Editing a minibinder against ribonuclease VapC

The starting design was a helical minibinder of 68 residues, modelled with its second and third helices against ribonuclease VapC from Sphingomonadaceae. All structures and binding effects described here came from prediction, and none from a laboratory experiment.

Starting design: MSEEYRKLRAEALEAMAEVVELGLVDEHVEPRVDYALRVVSQEEPLPEEQRVVARIIEKLRQKIRENQ

Target: MLDTNIIADLLSNSGSAESKWSRRSYDLAERSDVLVCNHIVLAEVAAGSDLPDDLLDDLDRLHVDVLPLTVEAALAGGRAFGDYRRRGGKRERVLPDFLIAGHAEALGAVLMTRDRRMARYFPDLTLITPETHP

This is the structural model for those sequences.
């Protein structure tokens, strides 16, 4: 599963180190695996896009399928967000990140992201990050 | 159940059975097999779920070809 920042990097023409890592990681995964994102990622990418009406065609060209958020994914994300808040977490704006990671966990999928912080709240979730896959 | 879905279900079960028979289910393949099995156990899976299963079948068949 690809998070919002990975999709945004793939759709941009930036030559940044982050975009280069995201492109390289995408190229490796696309050859051997099935690529998905969810409606949360779709909404976040659309909000930052100049051409949101083209977004589904762009994802289809990337061979990225968009899955609806499931009840199971919502509950997995919600439980982990509750744990974050019980541990003193104050940022309500991070709930989308928990829903994305919760969906990946519910699928048994690997999460491709540049942010390792979700690993603490999802111990059975495998991540592909710049730190783990340089 | 549509005829298109019935065909997809049969192809999924065949590909999954073959990777099991050939001993090709490892820690990387297992989650794909588990997902595909959950989807094809439904009577009315979403079109999006069916597309993901179709891609899984493709990758499983590729793994079978590479093994032989």
């Amino acid at each position: 599963m690809l998070d919002t920042n990975i999709i945004a990097d793939l759709l941009s023409n930036s030559g940044s180190a982050e975009s280069k890592w995201s492109r390289r990681s995408y190229d490796l995964a696309e050859r051997s695996d099935v690529l998905v994102c969810n409606h949360i990622v779709l909404a976040e990418v659309a909000a930052g896009s100049d051409l949101p009406d083209d977004l589904l065609d762009d994802l289809d060209r990337l061979h990225v399928d968009v899955l609806p958020l499931t009840v199971e994914a919502a509950l997995a994300g919600g439980r982990a967000f509750g744990d974050y808040r019980r541990r003193g977490g104050k940022r309500e704006r991070v709930l989308p990140d928990f829903l994305i990671a919760g969906h990946a966990e519910a699928l048994g999928a690997v999460l491709m992201t540049r942010d390792r912080r979700m690993a603490r709240y999802f111990p059975d979730l495998t991540l592909i990050t710049p730190e783990t896959h340089p | 159940m549509s005829e298109e879905y019935r065909k997809l279900r049969a192809e999924a079960l065949e590909a999954m059975a073959e990777v099991v028979e050939l001993g090709l289910v490892d820690e990387h393949v297992e989650p794909r097999v588990d997902y595909a099995l959950r989807v094809v156990s439904q009577e009315e899976p979403l079109p999006e779920e069916q597309r993901v299963v179709a891609r899984i079948i493709e990758k499983l068949r590729q793994k079978i070809r590479e093994n032989q």

On binder helix 3, Arg51 and Arg55 formed salt bridges with Asp65 in a target strand, while binder Val52 lay against target Asp65 and Leu67. Binder Lys59 hydrogen-bonded to the backbone of target Glu30 and Arg31. On binder helix 2, Arg32 paired with target Asp33, Tyr35 rested on target Leu107, and Arg38 paired with target Glu72.

Each mutant was made from the incumbent, the best design so far, and its edits were kept only if it came out ahead.

1. The edits p.Arg38Ile and p.Glu48Phe made predicted binding much weaker. Binder Arg38 had formed a salt bridge with target Glu72, which isoleucine could not supply, and binder Glu48 had only grazed target Val66, Leu67 and Pro68. The mutant could not be placed reliably, so its new contacts were unknown.

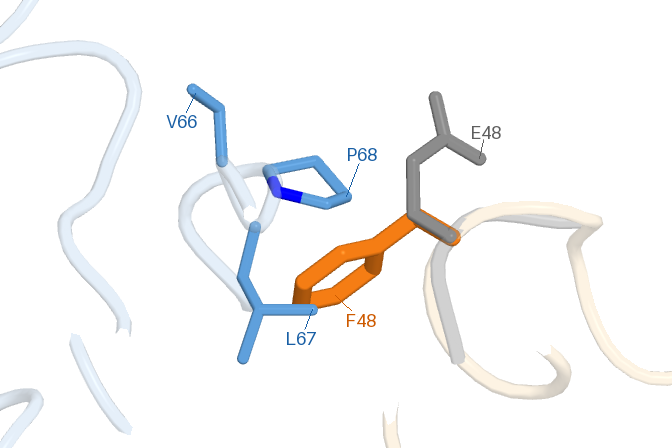
The p.Glu48Phe edit overlaid on the incumbent's pose, with the old side chain gray, the new one orange, and target Val66, Leu67 and Pro68 blue. The close-ups each come from a single predicted structure, whose polar contacts are dashed; the text follows the consensus of the predictions, so the two can differ.

2. With p.Pro31Ala and p.Val52Gln, the mutant came out far behind in the prediction. Binder Pro31 had scarcely reached the target, whereas binder Val52 had sat against its strand. No dependable pose emerged, but a longer, polar side chain may have suited the surface near target Leu67 poorly.

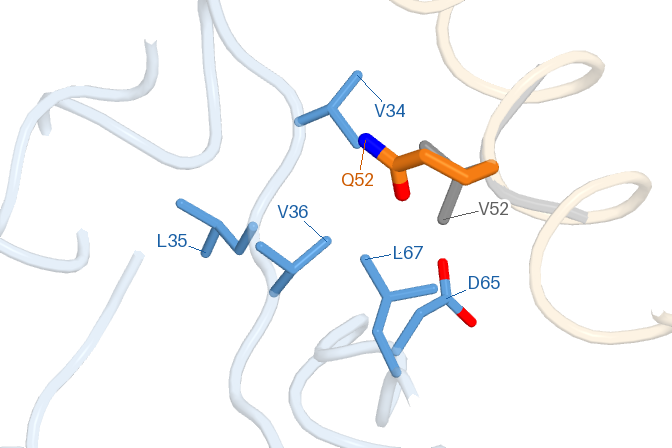
The p.Val52Gln edit overlaid on the incumbent's pose, near target Val36, Asp65 and Leu67.

3. Combining p.Arg38Asn and p.Arg55Ser was predicted to diminish binding greatly. Binder Arg55 had lain along target Val34 and His63 while pairing with target Asp65, and serine offered neither that reach nor that charge. Binder position 38 lost its charge too, and the placement became uncertain.

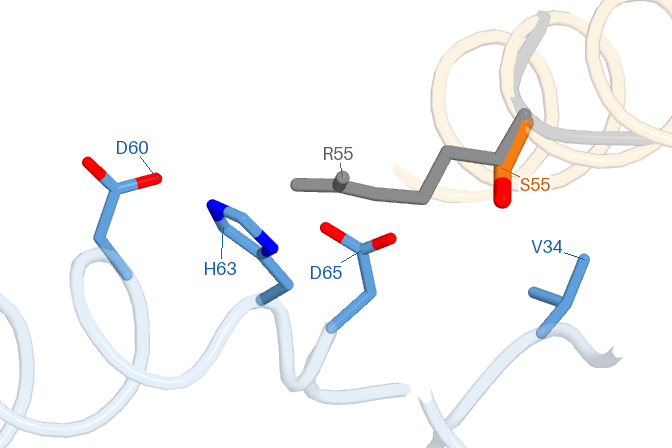
The p.Arg55Ser edit overlaid on the incumbent's pose, near target Val34, His63 and Asp65.

4. The mutant carrying p.Arg38Lys, p.Leu46Asn, p.Arg55Asn and p.Ile56Val was predicted to bind worse. It again removed the charge of binder Arg55, and put a polar group where binder Leu46 had met target Pro68. With four edits and no trustworthy pose, the cause stayed open.

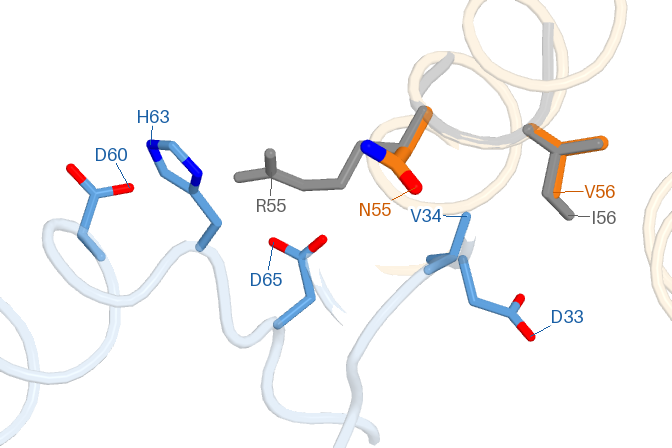
The p.Arg55Asn and p.Ile56Val edits overlaid on the incumbent's pose, near target Val34, His63 and Asp65.

5. The pair p.Val52Ile and p.Arg55Lys was disfavored by the calculation. Both original binder residues had touched target Asp65, and both replacements kept their chemical class. The pose still became unreliable, suggesting that shape mattered here as well as charge or hydrophobicity.

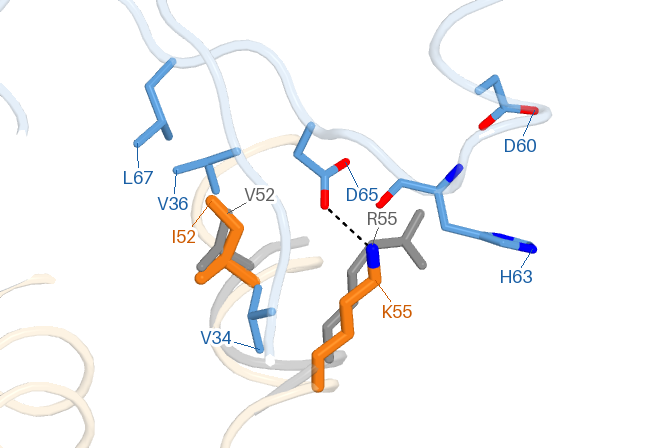
The p.Val52Ile and p.Arg55Lys edits beside target Val34, Val36, Asp65 and Leu67.

6. After p.Arg38Met and p.Arg51Ala, predicted binding was much weaker. The two binder arginines had paired with target Glu72 and Asp65, respectively, and neither replacement carried a charge. Reduced attraction to this acidic surface was a plausible cause, although no firm pose supported it.

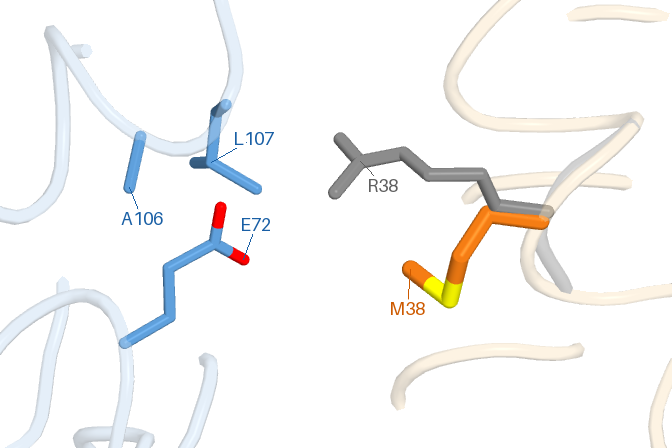
The p.Arg38Met edit overlaid on the incumbent's pose, near target Glu72, Ala106 and Leu107.

7. Together, p.Pro31Leu, p.Arg38Tyr, p.Arg51Lys and p.Arg55Asp were strongly disfavored by the calculation. Both binder arginines that had held target Asp65 were replaced, one by an acid that might have repelled it. The new contacts could not be established.

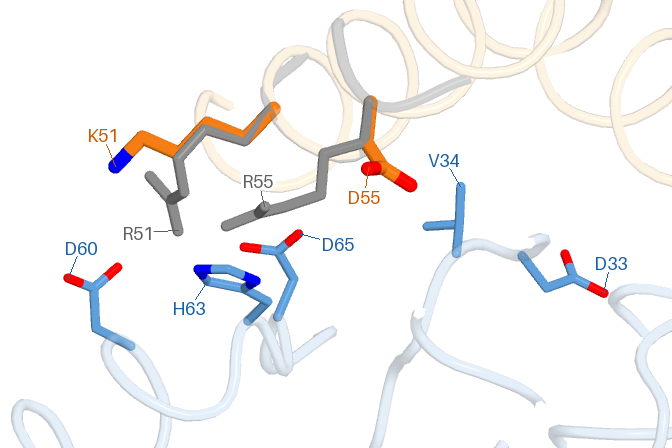
The p.Arg55Asp and p.Arg51Lys edits overlaid on the incumbent's pose, near target Asp60, His63 and Asp65.

8. The edits p.Glu49Trp and p.Lys59Leu were predicted to diminish binding. Binder Glu49 had only brushed target Leu67, while binder Lys59 had donated hydrogen bonds to the backbone of target Glu30 and Arg31. A leucine side chain could not do so, which may explain the uncertain placement.

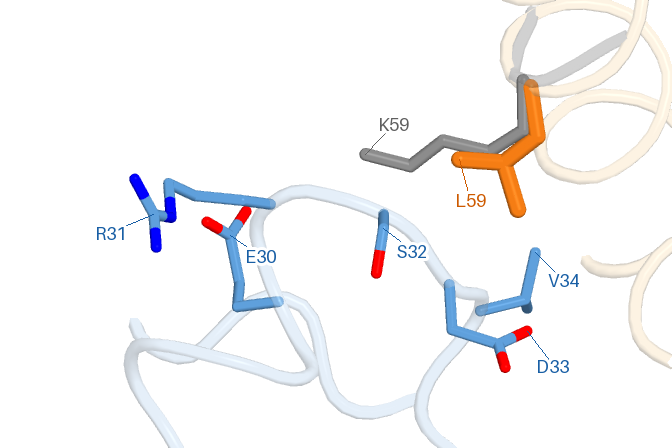
The p.Lys59Leu edit overlaid on the incumbent's pose, near target Glu30, Arg31 and Ser32.

9. With p.Tyr35Leu and p.Lys59Ala, the design was predicted to bind much worse. The binder gave up both the aromatic ring against target Leu107 and the amine that had reached the target backbone. Either loss could have mattered, and no reliable pose distinguished them.

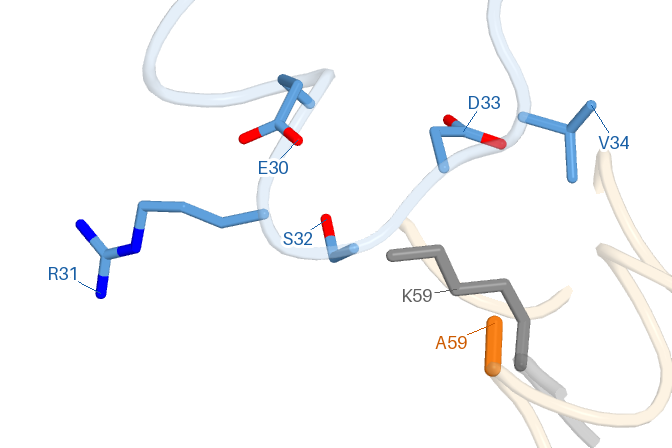
The p.Lys59Ala edit beside target Glu30, Arg31, Ser32 and Asp33.

10. The edits p.Glu30Gln and p.Arg32Met made predicted binding much stronger. Binder Arg32 had bonded to target Asp33 and the backbone of target Ser32; methionine instead lay against target Asp33 and Val34. Binder position 30 had no lasting contact in either form. Elsewhere, binder Ile56 settled onto target Val34, and binder Arg55 and Lys59 gained salt bridges to target Asp60 and Glu30, respectively, although the lysine lost contacts with target Arg31 and Ser32. A flexible, nonpolar side chain may have let the helices seat better. This mutant became the incumbent.

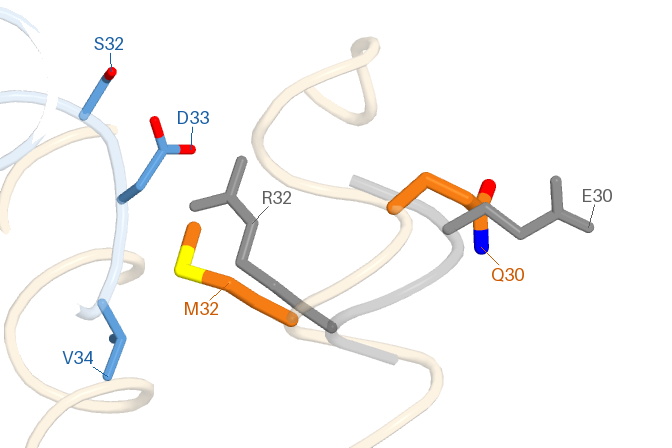
The p.Arg32Met and p.Glu30Gln edits, shown with target Ser32, Asp33 and Val34.

11. Adding p.Glu48Pro and p.Glu49Tyr was predicted to boost binding. Proline kept its predecessor's contact with target Pro68. Where binder Glu49 had hardly reached target Leu67, tyrosine covered target Leu67, Pro68 and Thr70 and hydrogen-bonded to target His103 and the Pro68 backbone. Its ring and hydroxyl seemed suited to this partly nonpolar, partly polar patch. Binder His28, Arg38 and Lys59 also gained contacts, while the two recently acquired salt bridges disappeared. Both edits were carried forward.

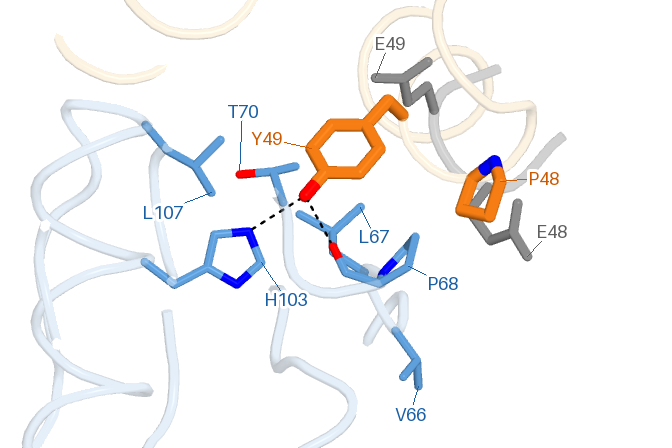
The p.Glu49Tyr and p.Glu48Pro edits beside target Leu67, Pro68, Thr70 and His103.

12. The mutant with p.His28Arg, p.Met32Phe, p.Val52Tyr and p.Lys59Tyr came out far behind in the prediction. Binder His28 had hydrogen-bonded to target Ser32 and Asp33, and binder Val52 had fitted against target Val36 and Asp65. All four replacements were bulkier, so crowding was possible, but the pose was too uncertain to show it.

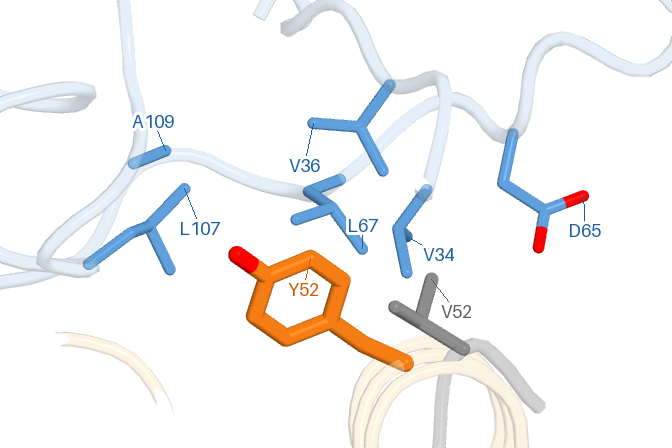
The p.Val52Tyr edit beside target Val36, Asp65, Leu67 and Leu107.

13. For p.Arg38Glu, p.Arg51Ser, p.Val52Phe and p.Lys59Gln, predicted binding was far weaker. The binder lost three positive charges, including a partner of target Asp65, and took a large ring where valine had met the target strand. Charge and bulk may both have contributed; no convincing placement was found.

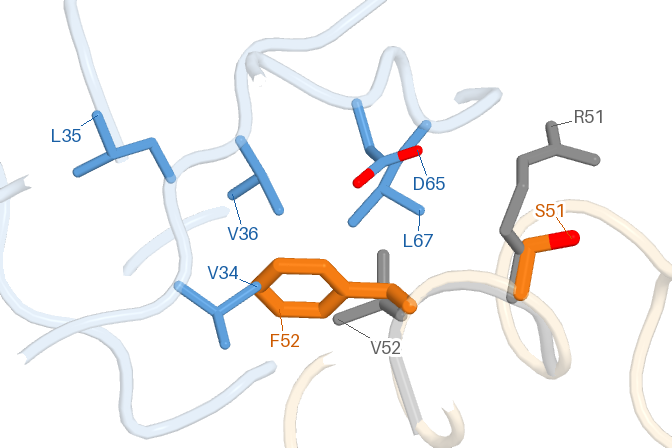
The p.Val52Phe and p.Arg51Ser edits overlaid on the incumbent's pose, near target Val36, Asp65 and Leu67.

14. The set p.Pro48Glu, p.Tyr49Glu, p.Ala54Gly and p.Leu60Ile was heavily disfavored by the calculation. Binder Glu48 still touched target Pro68, but binder Glu49 merely skimmed target Leu67, without the tyrosine's hydrogen bonds. Binder His28 also lost contacts, while binder Arg55 gained one with target His63. Binder positions 54 and 60 made no consistent contact, leaving the missing tyrosine as the most visible suspect.

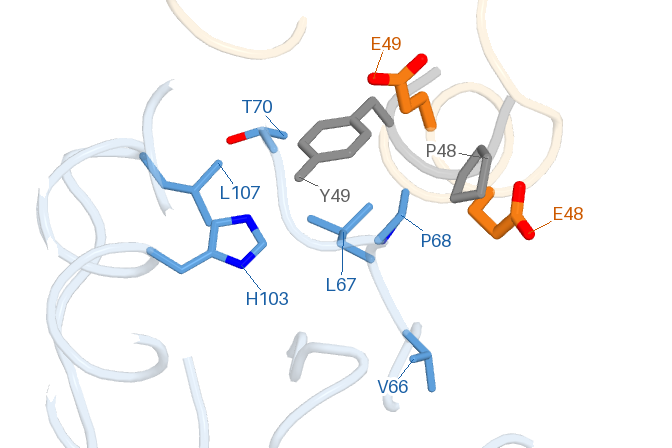
The p.Tyr49Glu and p.Pro48Glu edits beside target Leu67, Pro68, Thr70 and His103.

15. Pairing p.His28Asn with p.Val52His was predicted to diminish binding sharply. Binder His28 had engaged target Ser32 and Asp33, and binder Val52 had met target Val36 and Asp65. The new pose was unresolved, but the result fitted a preference for a small, nonpolar residue at binder position 52.

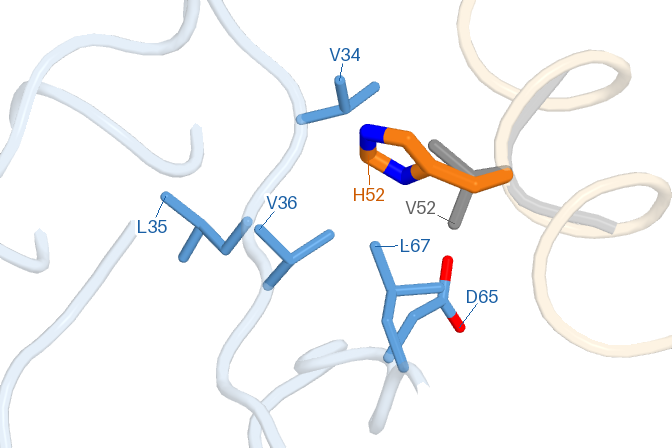
The p.Val52His edit beside target Val36, Asp65 and Leu67.

16. With p.Leu22Arg, p.Arg38Leu, p.Glu44Ala and p.Ala54Gly, the mutant came out ahead in the prediction. Binder Arg38 had by now left target Glu72 to lie on target Leu107 and hydrogen-bond to the backbone of target Ala106 and Leu107. Leucine kept only the nonpolar contact, and the other edited positions had no persistent target contact. The contacts therefore did not explain the gain. All four edits passed into the new incumbent.

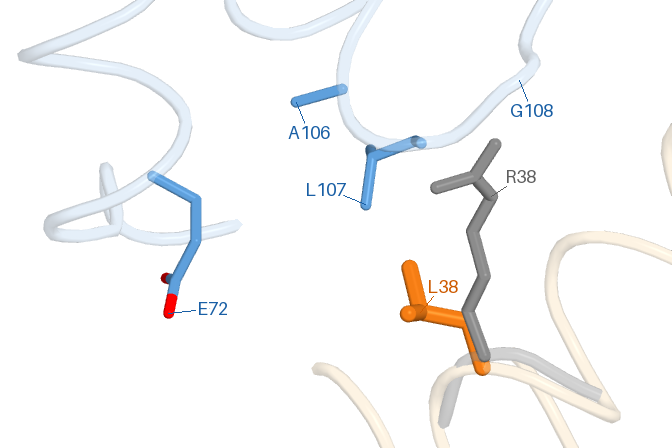
The p.Arg38Leu edit beside target Glu72, Ala106 and Leu107.

17. A mutant bearing p.Tyr49Trp, p.Val52His, p.Ile56Val and p.Lys59Asp was predicted to bind far worse. All four original residues had touched the target from binder helix 3. Tryptophan lacked the tyrosine's hydroxyl, histidine added bulk, and aspartate could not replace lysine as a hydrogen-bond donor. Without a secure pose, each remained a possible cause.

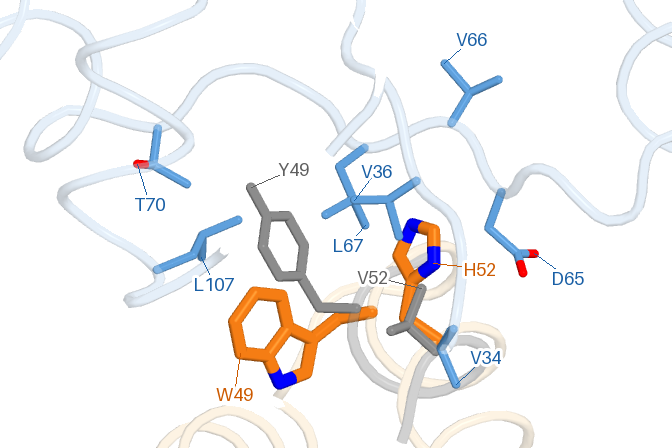
The p.Tyr49Trp and p.Val52His edits overlaid on the incumbent's pose, near target Val36, Asp65, Leu67 and Thr70.

18. The edits p.Asp34Asn and p.Tyr49Glu left predicted binding weaker. Binder position 34 had no regular contact before or after. At binder position 49, the tyrosine's network shrank to a faint touch on target Leu67, and binder Leu38 also lost target Leu107. This again suggested that glutamate was a poor substitute for the ring.

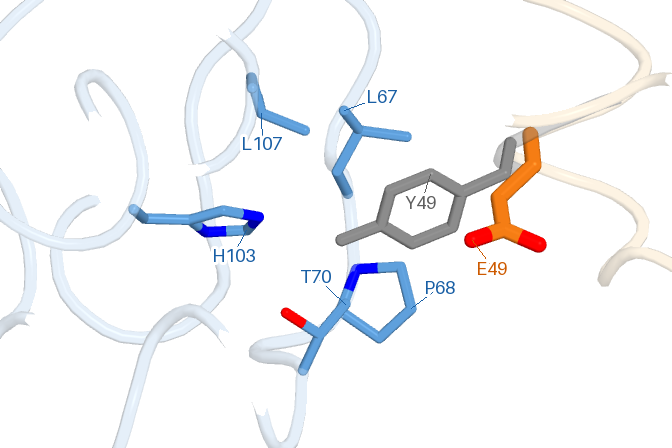
The p.Tyr49Glu edit beside target Leu67, Pro68, Thr70 and His103.

19. Combining p.Tyr49Glu with p.Ile56Val put the mutant far behind in the prediction. The tyrosine's network and binder Leu38's contact vanished again, although binder Val56 still met target Val34. Binder Lys59 traded its bond to the target Arg31 backbone for contact with target Asp33, and binder Arg55 gained a salt bridge to target Asp60. These shifts did not clearly explain why the loss exceeded the previous mutant's.

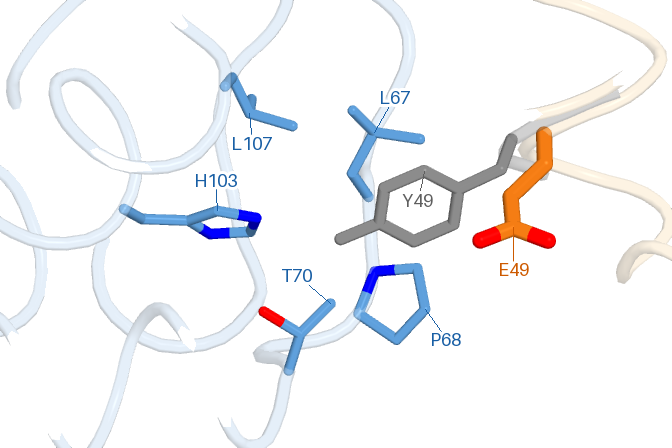
The p.Tyr49Glu edit, shown with target Leu67, Pro68, His103 and Leu107.

The best design overall was mutant 16, which had a confidently modelled interface and was predicted to bind far better than the start. It carried p.Leu22Arg, p.Glu30Gln, p.Arg32Met, p.Arg38Leu, p.Glu44Ala, p.Glu48Pro, p.Glu49Tyr and p.Ala54Gly.

Final design: MSEEYRKLRAEALEAMAEVVERGLVDEHVQPMVDYALLVVSQEAPLPPYQRVVGRIIEKLRQKIRENQ

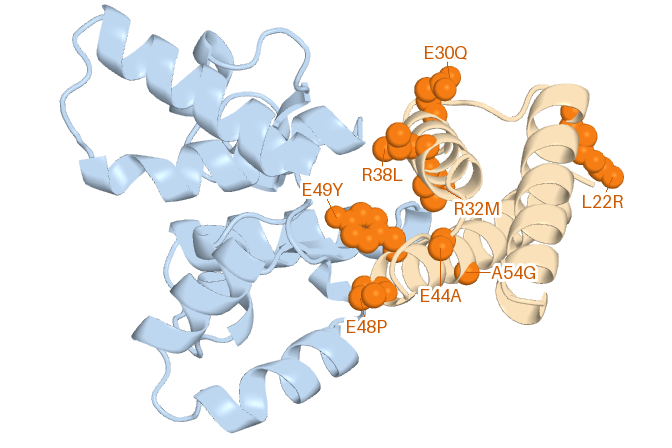
The whole final complex, with the target pale blue, the binder pale orange, and side chains that differ from the start as orange spheres.

Because every mutant combined edits, the preferences of single positions remained inferences. On binder helix 3, the predictions favored tyrosine at 49, with its ring on target Leu67, Pro68 and Thr70 and a hydrogen bond to target His103. They also favored arginines at binder positions 51 and 55 for target Asp65, a compact valine at 52 against target Val36, isoleucine at 56 on target Val34, and lysine at 59 as a donor to the target backbone. Around this core, binder His28 engaged target Asp33, binder Pro48 met target Pro68, and binder Tyr35 and Leu38 offered nonpolar surface to target Leu107. Methionine at binder position 32, together with glutamine at 30, was preferred to the original charged pair, even at the cost of a salt bridge.

The predictions disfavored binders that returned glutamate to position 49, put a larger or polar side chain at 52, or gave up Arg51, Arg55 or Lys59.